# Shaping a minibinder against a STAS/SEC14 domain protein

The starting design was a helical minibinder of 80 residues that laid its third and fourth helices against a STAS/SEC14 domain-containing protein from Rhodospirillales. All structures and outcomes here were computed, and none has been confirmed by experiment.

Target sequence: MIELLPETKGNLIAVKMSGTVTEADMDMYFGRVEEIFLQERIEHLLLDWSELDGWAPGARTVGTWFGMHHRALMGRVAVLADNIWEDETVRITDIFQSATVRRFTPAEREKAMAWIREG

Starting binder: VKKEKLLKLLKDFDPELGKEVEEILKKNGFDNESELEELIENVKFLIELAKKTGSMSEEEKEDISKGIVFAVRRLIRRNQ

Co-folded model of the target and the binder:
């Protein structure tokens, strides 16, 4: 499942990914986020993976495809995740090329938000 | 010309992926040159990124192939 978080405001998109993320989840996410990108200059991203179990086949590439369309993102990308997701966090760094990516533990949500606001 | 370029790129990566995308494009009569050029550039970047991020397992190849098919189908839906 993918859901937009209430922290989504201004130049920040905050999203939570939970359970097994599917292609259909990514399609719905694309629809919602593309409208925001038309209205706002998005610079920051919060990815909440605290309840993420994994990716259905194809879903990771669909997510990469989305990130490629928004490579102008120049700000900060915070990933709330256990260390088991460390390799996926590195992949996020490779996708966004110009953004600064940092992983935080799920308990460090407020630290992650403060770090984003400094950028 | 752009469609042939795209299909060659996909077939070089995975012949079955190339065949599947070819069928999708034919069934839907899709030949928008600017959209095809964007697809080519995005597919090139996606393949290059996958090679950079480590060894490509069969599971990763399946993920990439399914994700590209999904992206092509999404593009067609947006143009209908």

On binder helix 3, L39, N42, V43, F45 and L46 covered a patch formed by target T61, W65 and M68. Binder E38 hydrogen-bonded to target H69, while binder L49 and K52 met target D94, the lysine through a salt bridge.

On helix 4, binder D63 hydrogen-bonded to target G58 and T61, where a loop runs into a helix. Binder K66 rested on target P57, F70 on target E23, D27 and V62, and A71 on target W65. Binder R74, R77 and R78 formed salt bridges with an acidic stretch comprising target D27 and E34.

Each trial modified the incumbent, the best design up to that point. Substitutions always refer to the binder.

## Trial 1: D63I/F70R/A71Y

With D63I/F70R/A71Y, the modelled interface deteriorated, and the binder could not be placed reliably. Isoleucine cannot reproduce the aspartate's side-chain hydrogen bonds to target G58 and T61. Arginine also replaced a ring that had covered target V62, and tyrosine added bulk against target W65. Any of these could have been responsible.

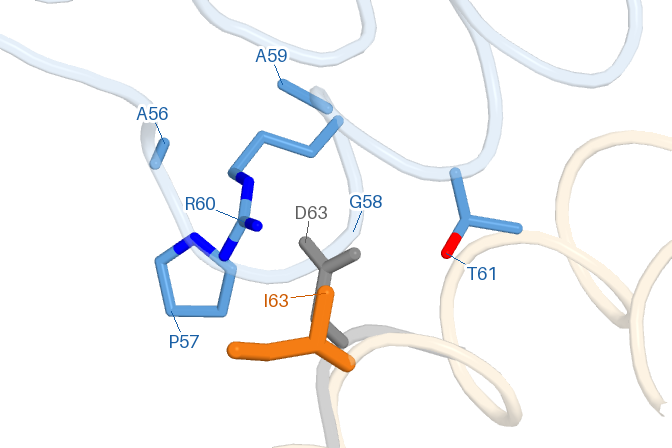
D63I laid onto the earlier pose near target G58, R60 and T61, with the old side chain gray, the new one orange and target residues blue. Each close-up shows one of several predicted models, with close polar atoms joined by dashes; the text follows the consensus of the predictions, so the two can differ.

## Trial 2: D63E/A71G/R74K

D63E/A71G/R74K was predicted to weaken binding. No dependable pose emerged, even though both charges were preserved. Glutamate's extra methylene may have carried the carboxylate past its partners at target G58 and T61. Glycine removed the methyl group facing target W65, and lysine may have spanned target D27 and E34 less well than arginine.

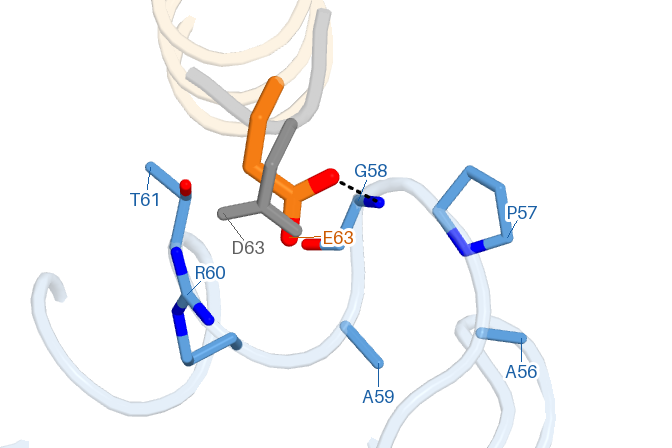
D63E beside target G58, R60 and T61.

## Trial 3: E38D/G67Y/R74H

The E38D/G67Y/R74H combination was predicted to be deleterious, and its placement was uncertain. Binder G67 had lain close to target E23, G58, T61 and V62, so a tyrosine there plausibly held the helix away from the surface. The other substitutions shortened the side chains reaching target H69 and the acidic stretch.

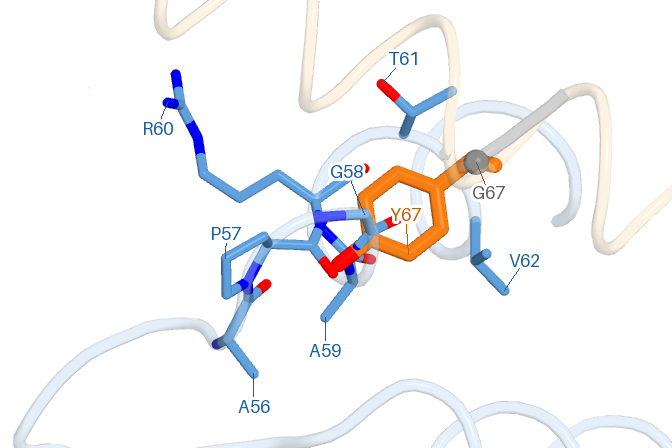
G67Y laid onto the earlier pose near target G58, T61 and V62.

## Trial 4: E38A/F45H/L46A

The E38A/F45H/L46A variant was predicted to bind more weakly and had no well-defined pose. It gave up the group that hydrogen-bonded to target H69, put a more polar ring against target M68, and truncated the leucine covering target T61, W65 and M68. Helix 3 probably retained too little nonpolar surface for this patch.

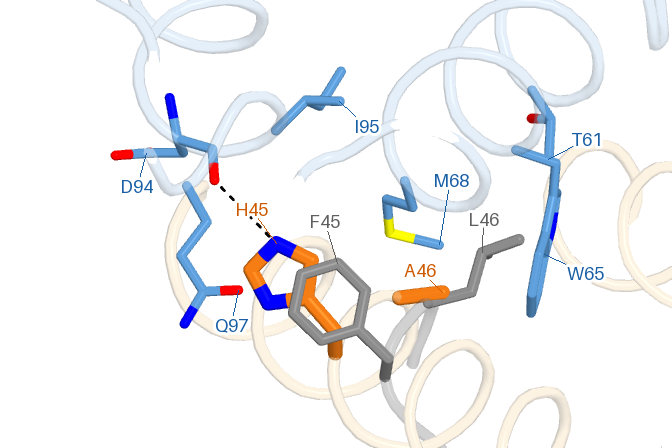
L46A and F45H near target T61, W65 and M68.

## Trial 5: L49Q/A71K/R74F

The modelled interface deteriorated under L49Q/A71K/R74F, leaving the binding mode unresolved. Glutamine made the contact with target D94 more polar, lysine brought a charge to target W65, and phenylalanine could not form the salt bridges to target D27 and E34. Their separate costs could not be distinguished.

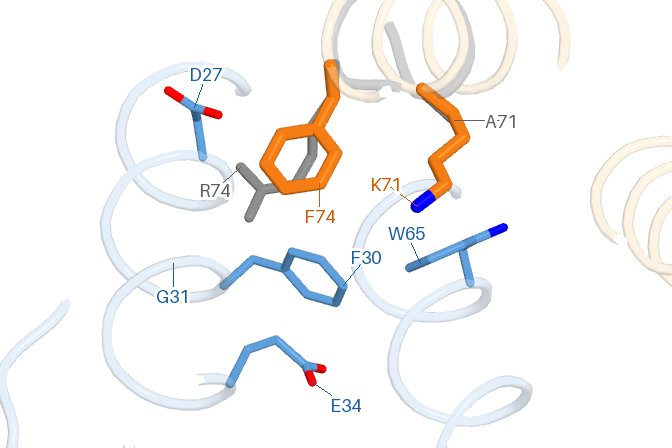
R74F and A71K near target D27, F30, E34 and W65.

## Trial 6: N32F/A50M/M56L

N32F/A50M/M56L was predicted to weaken binding, with no trustworthy pose. None of the original residues had touched the target consistently, so the contacts do not explain the result. An effect on the binder's own fold is possible, since positions 32 and 56 lie in loops.

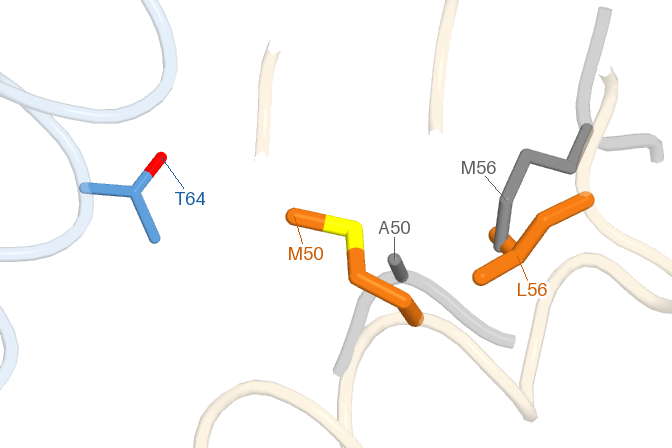
A50M and M56L with target T64.

## Trial 7: L49M/T53I/D63S

L49M/T53I/D63S was predicted to be strongly deleterious, and the complex could not be modelled with confidence. Serine can hydrogen-bond, but it is shorter than aspartate and uncharged, making it a likely poor replacement at target G58 and T61. The methionine near target D94 and the isoleucine at previously unengaged position 53 may also have contributed.

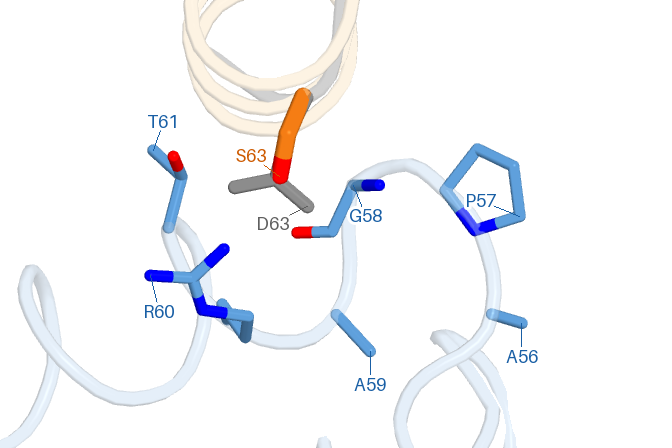
D63S laid onto the earlier pose near target G58, R60 and T61.

## Trial 8: F45W/F70R/R74M

Weaker binding was predicted for F45W/F70R/R74M, whose orientation on the target remained uncertain. Tryptophan enlarged the ring against target M68, and methionine removed the charge at binder position 74. As in trial 1, arginine at position 70 faced target E23 and D27, but any attraction was apparently insufficient to offset the other changes or the loss of the phenyl ring.

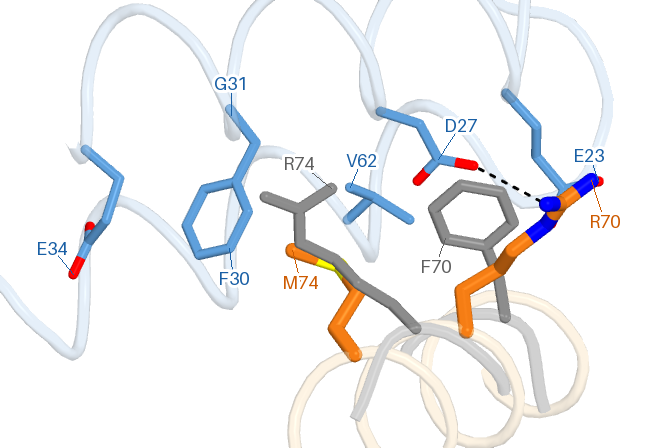
F70R and R74M near target E23, D27, F30 and V62.

## Trial 9: N42S/T53E/A71M

With N42S/T53E/A71M, the modelled interface improved greatly, and this variant became the incumbent. Binder T53 had made no persistent contact, whereas E53 formed salt bridges with target R60 and R91. M71 kept the alanine's contact with target W65 and reached V62 as well. S42 lay against target W65 and M68, as the asparagine had.

The new charge pairing and the flexible nonpolar methionine are the likeliest sources of the gain, though neither was tested alone. The gain came despite binder V43 leaving target W65 and binder L46 leaving target M68.

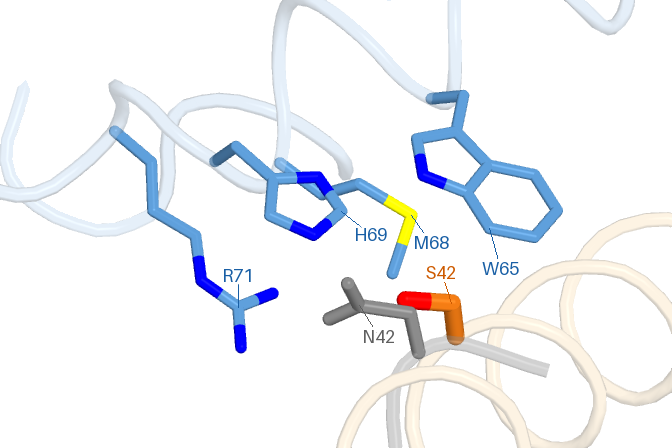
N42S near target W65, M68 and H69.

## Trial 10: L39F/D63S/M71F

L39F/D63S/M71F was predicted to weaken binding sharply, and no reliable pose remained. Binder L39 and M71 had both touched target W65, so two rigid rings may have crowded it. D63S again removed the carboxylate at target G58 and T61, making it a suspect shared with trial 7.

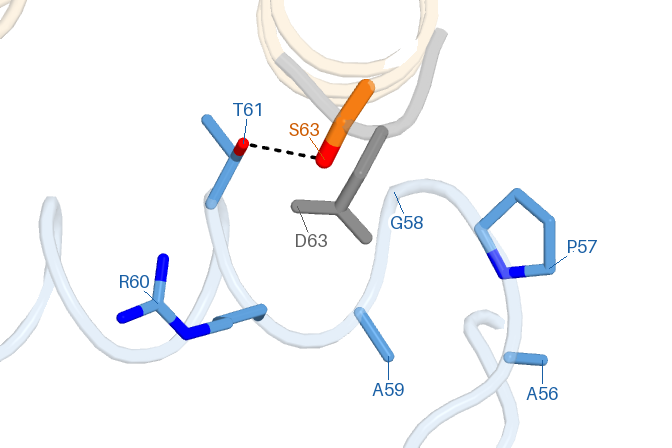
D63S beside target G58, R60 and T61.

## Trial 11: E53S/K66Y/R78I

The E53S/K66Y/R78I variant was predicted to bind more weakly. Serine lost the salt bridges to target R60 and R91, isoleucine lost the one to target E34, and binder L49 slipped off target R91. Tyrosine simply took over the lysine's contact with target P57. The lost charge pairs offer the simplest explanation.

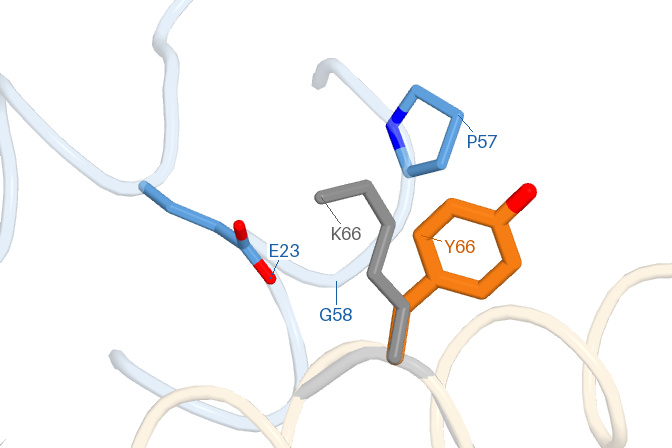
K66Y near target E23, P57 and G58.

## Trial 12: K66R/I68V/M71Y

After K66R/I68V/M71Y, the modelled interface deteriorated. Arginine stayed on target P57, and valine only grazed target T61 and W65, like the isoleucine before it. Tyrosine kept target W65 but lost V62, suggesting a poorer fit than methionine's. Contact with target M68 also passed from binder S42 to L46.

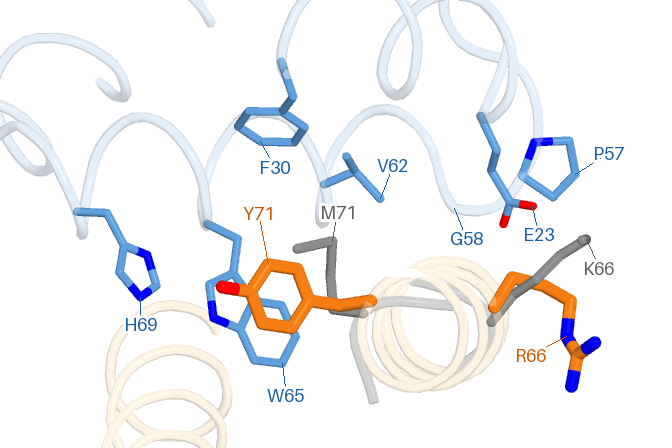
K66R and M71Y near target P57, V62 and W65.

## Trial 13: L46I/K66S/R74Y

L46I/K66S/R74Y was predicted to strengthen binding and was carried forward. Y74 gave up the arginine's salt bridges to target D27 and E34, but kept target F30 and reached W65. S66 exchanged contact with target P57 for a hydrogen bond to target E23. I46 retained target T61 while losing T64 and W65.

The surroundings adjusted too. Binder L75 met target W65 as L39 and S42 left it, and binder F45 gained target T64. Binder D63 lost its backbone's hydrogen bond to target T61 but gained one to the backbone of target R60.

Aromatic packing may have repaid the lost salt bridges, which are often worth little when exposed to water. Phenylalanine at position 74 had fared differently in trial 5, however, so the hydroxyl or the accompanying substitutions may matter.

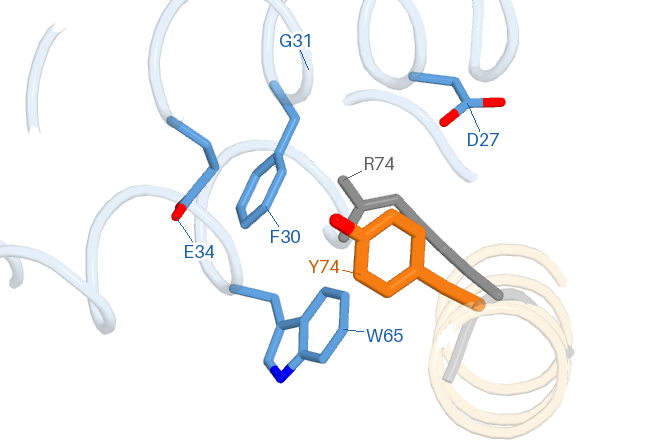
R74Y near target D27, F30, E34 and W65.

## Trial 14: V1G/I68V/R73K

V1G/I68V/R73K was predicted to be beneficial and became the incumbent. Binder positions 1 and 73 had no lasting target contact before or after, and position 68 still only brushed target T61. The contacts do not account for the gain. Since I68V also appeared in trial 12, its own effect is unclear.

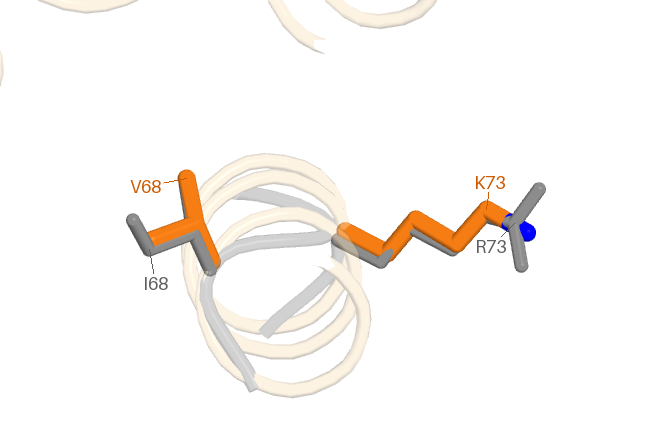
I68V and R73K, with no target residue near enough to be drawn.

## Trial 15: F45L/E53Q/M71F

Much weaker binding was predicted for F45L/E53Q/M71F. Glutamine resembles glutamate in shape but lacks its charge, and it lost the salt bridges to target R60 and R91. Binder E60 also parted from target R60, and binder L49 from target R91. L45 kept target M68 but no longer reached T64.

F71 added target F30 to its W65 contact, and binder L39 and S42 returned to that tryptophan, with S42 leaving target M68. This extra packing apparently could not compensate. Together with trial 11, the result points to the value of an acid at position 53.

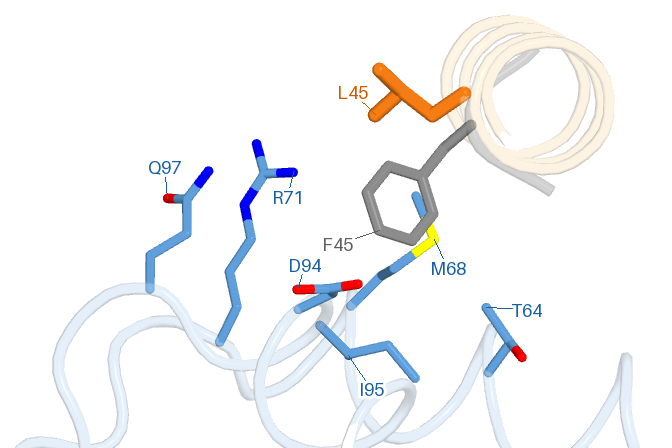
F45L near target T64, M68 and D94.

## Trial 16: S42M/F45V/E62L

The modelled interface deteriorated with S42M/F45V/E62L. Methionine extended position 42 from target M68 to W65 and H69, and leucine preserved the glutamate's contact with target P57. Valine, like leucine in trial 15, held target M68 but lost T64. A smaller side chain at position 45 may cost more than broader contact at 42 returns.

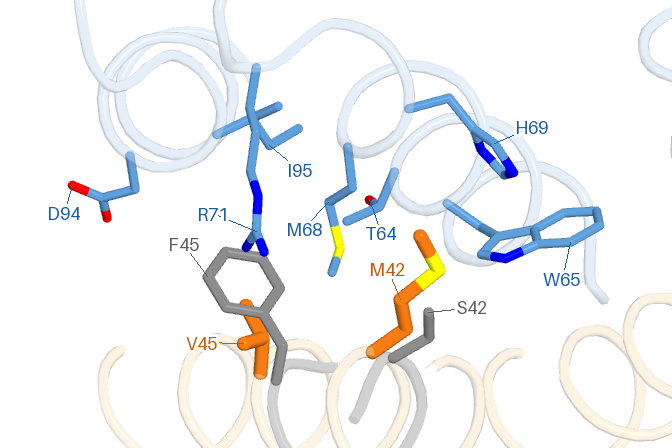
F45V and S42M near target T64, W65, M68 and H69.

## Trial 17: E41Y/D63H/M71I

E41Y/D63H/M71I was predicted to be deleterious. Y41 gained packing against target M68 and R71 and a hydrogen bond to target Q97, while binder I71 touched target V62 as well as W65. Binder E38, F45 and I46 also picked up contacts.

Histidine, however, touched only target P57, abandoning the aspartate's hydrogen bonds to target G58, R60 and T61. Binder E60, E62 and S42 lost contacts too. Disruption around position 63 probably outweighed the additions.

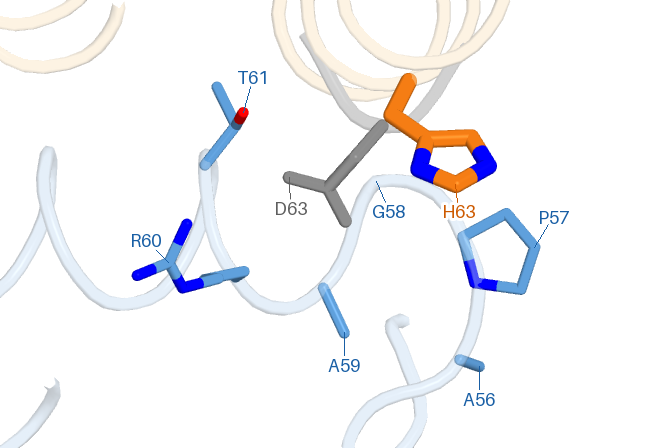
D63H beside target P57, G58, R60 and T61.

## Trial 18: E41R/I64L/G67A

E41R/I64L/G67A was predicted to weaken binding severely and gave no credible pose. All three original residues had only skimmed the target, with E41 near target M68 and I64 near target T61. At G67, even a methyl group may obstruct the close approach to target G58, T61 and V62. That would fit trial 3, although neither trial isolated the glycine.

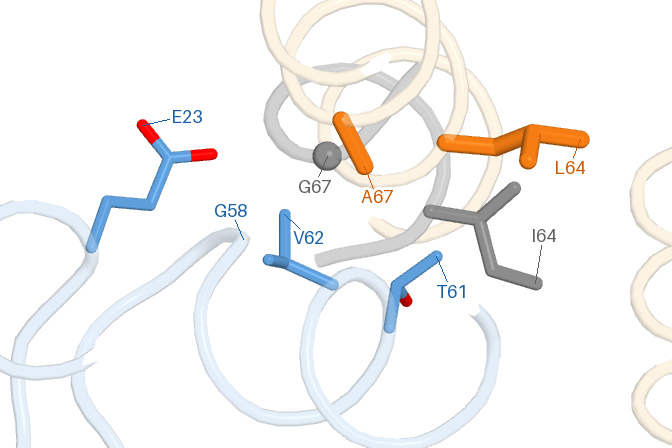
G67A and I64L near target E23, G58, T61 and V62.

## The resulting design

The best design came from trial 14 and carried V1G/N42S/L46I/T53E/K66S/I68V/A71M/R73K/R74Y. Its interface was modelled with confidence, and it was predicted to bind much more tightly than the starting design.

Final binder: GKKEKLLKLLKDFDPELGKEVEEILKKNGFDNESELEELIESVKFIIELAKKEGSMSEEEKEDISSGVVFMVKYLIRRNQ

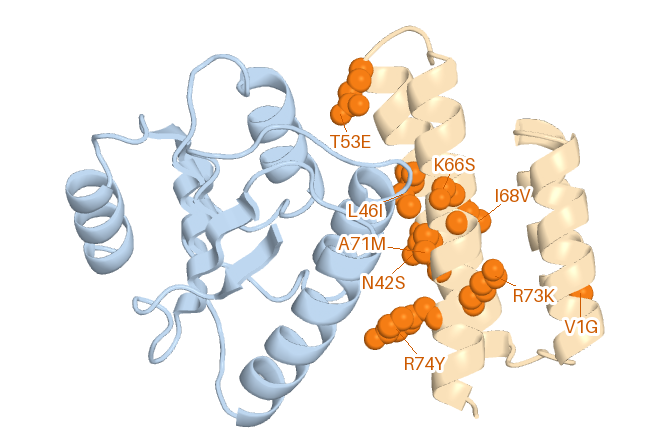
The final complex, with the target pale blue, the binder pale orange and side chains that differ from the start shown as orange spheres.

## What this target wants from a binder

Because substitutions came in groups, these preferences are inferred. The predictions favor an aspartate at binder position 63, hydrogen-bonding to the backbone of target G58, R60 and T61. They also favor complementary charges nearby: binder E53 against target R60 and R91, E60 against target R60, K52 against target D94, and R77 against target D27.

On the nonpolar surface, the preferred arrangement has binder M71, Y74 and L75 around target W65, with Y74 also on target F30. Phenylalanine suits position 45, over target T64 and M68, and position 70, over target V62 and F66. Aliphatic residues at 46 and 49 cover target T61 and the R91/D94 pair, respectively. Serine serves at 42, beside target M68, and at 66, where it can hydrogen-bond to target E23.

The predictions argue against replacing D63, neutralizing E53, shrinking F45, adding a side chain at G67, or placing a ring at position 71. Added contacts elsewhere did not rescue variants that lost the hydrogen bonds at 63 or the salt bridges at 53.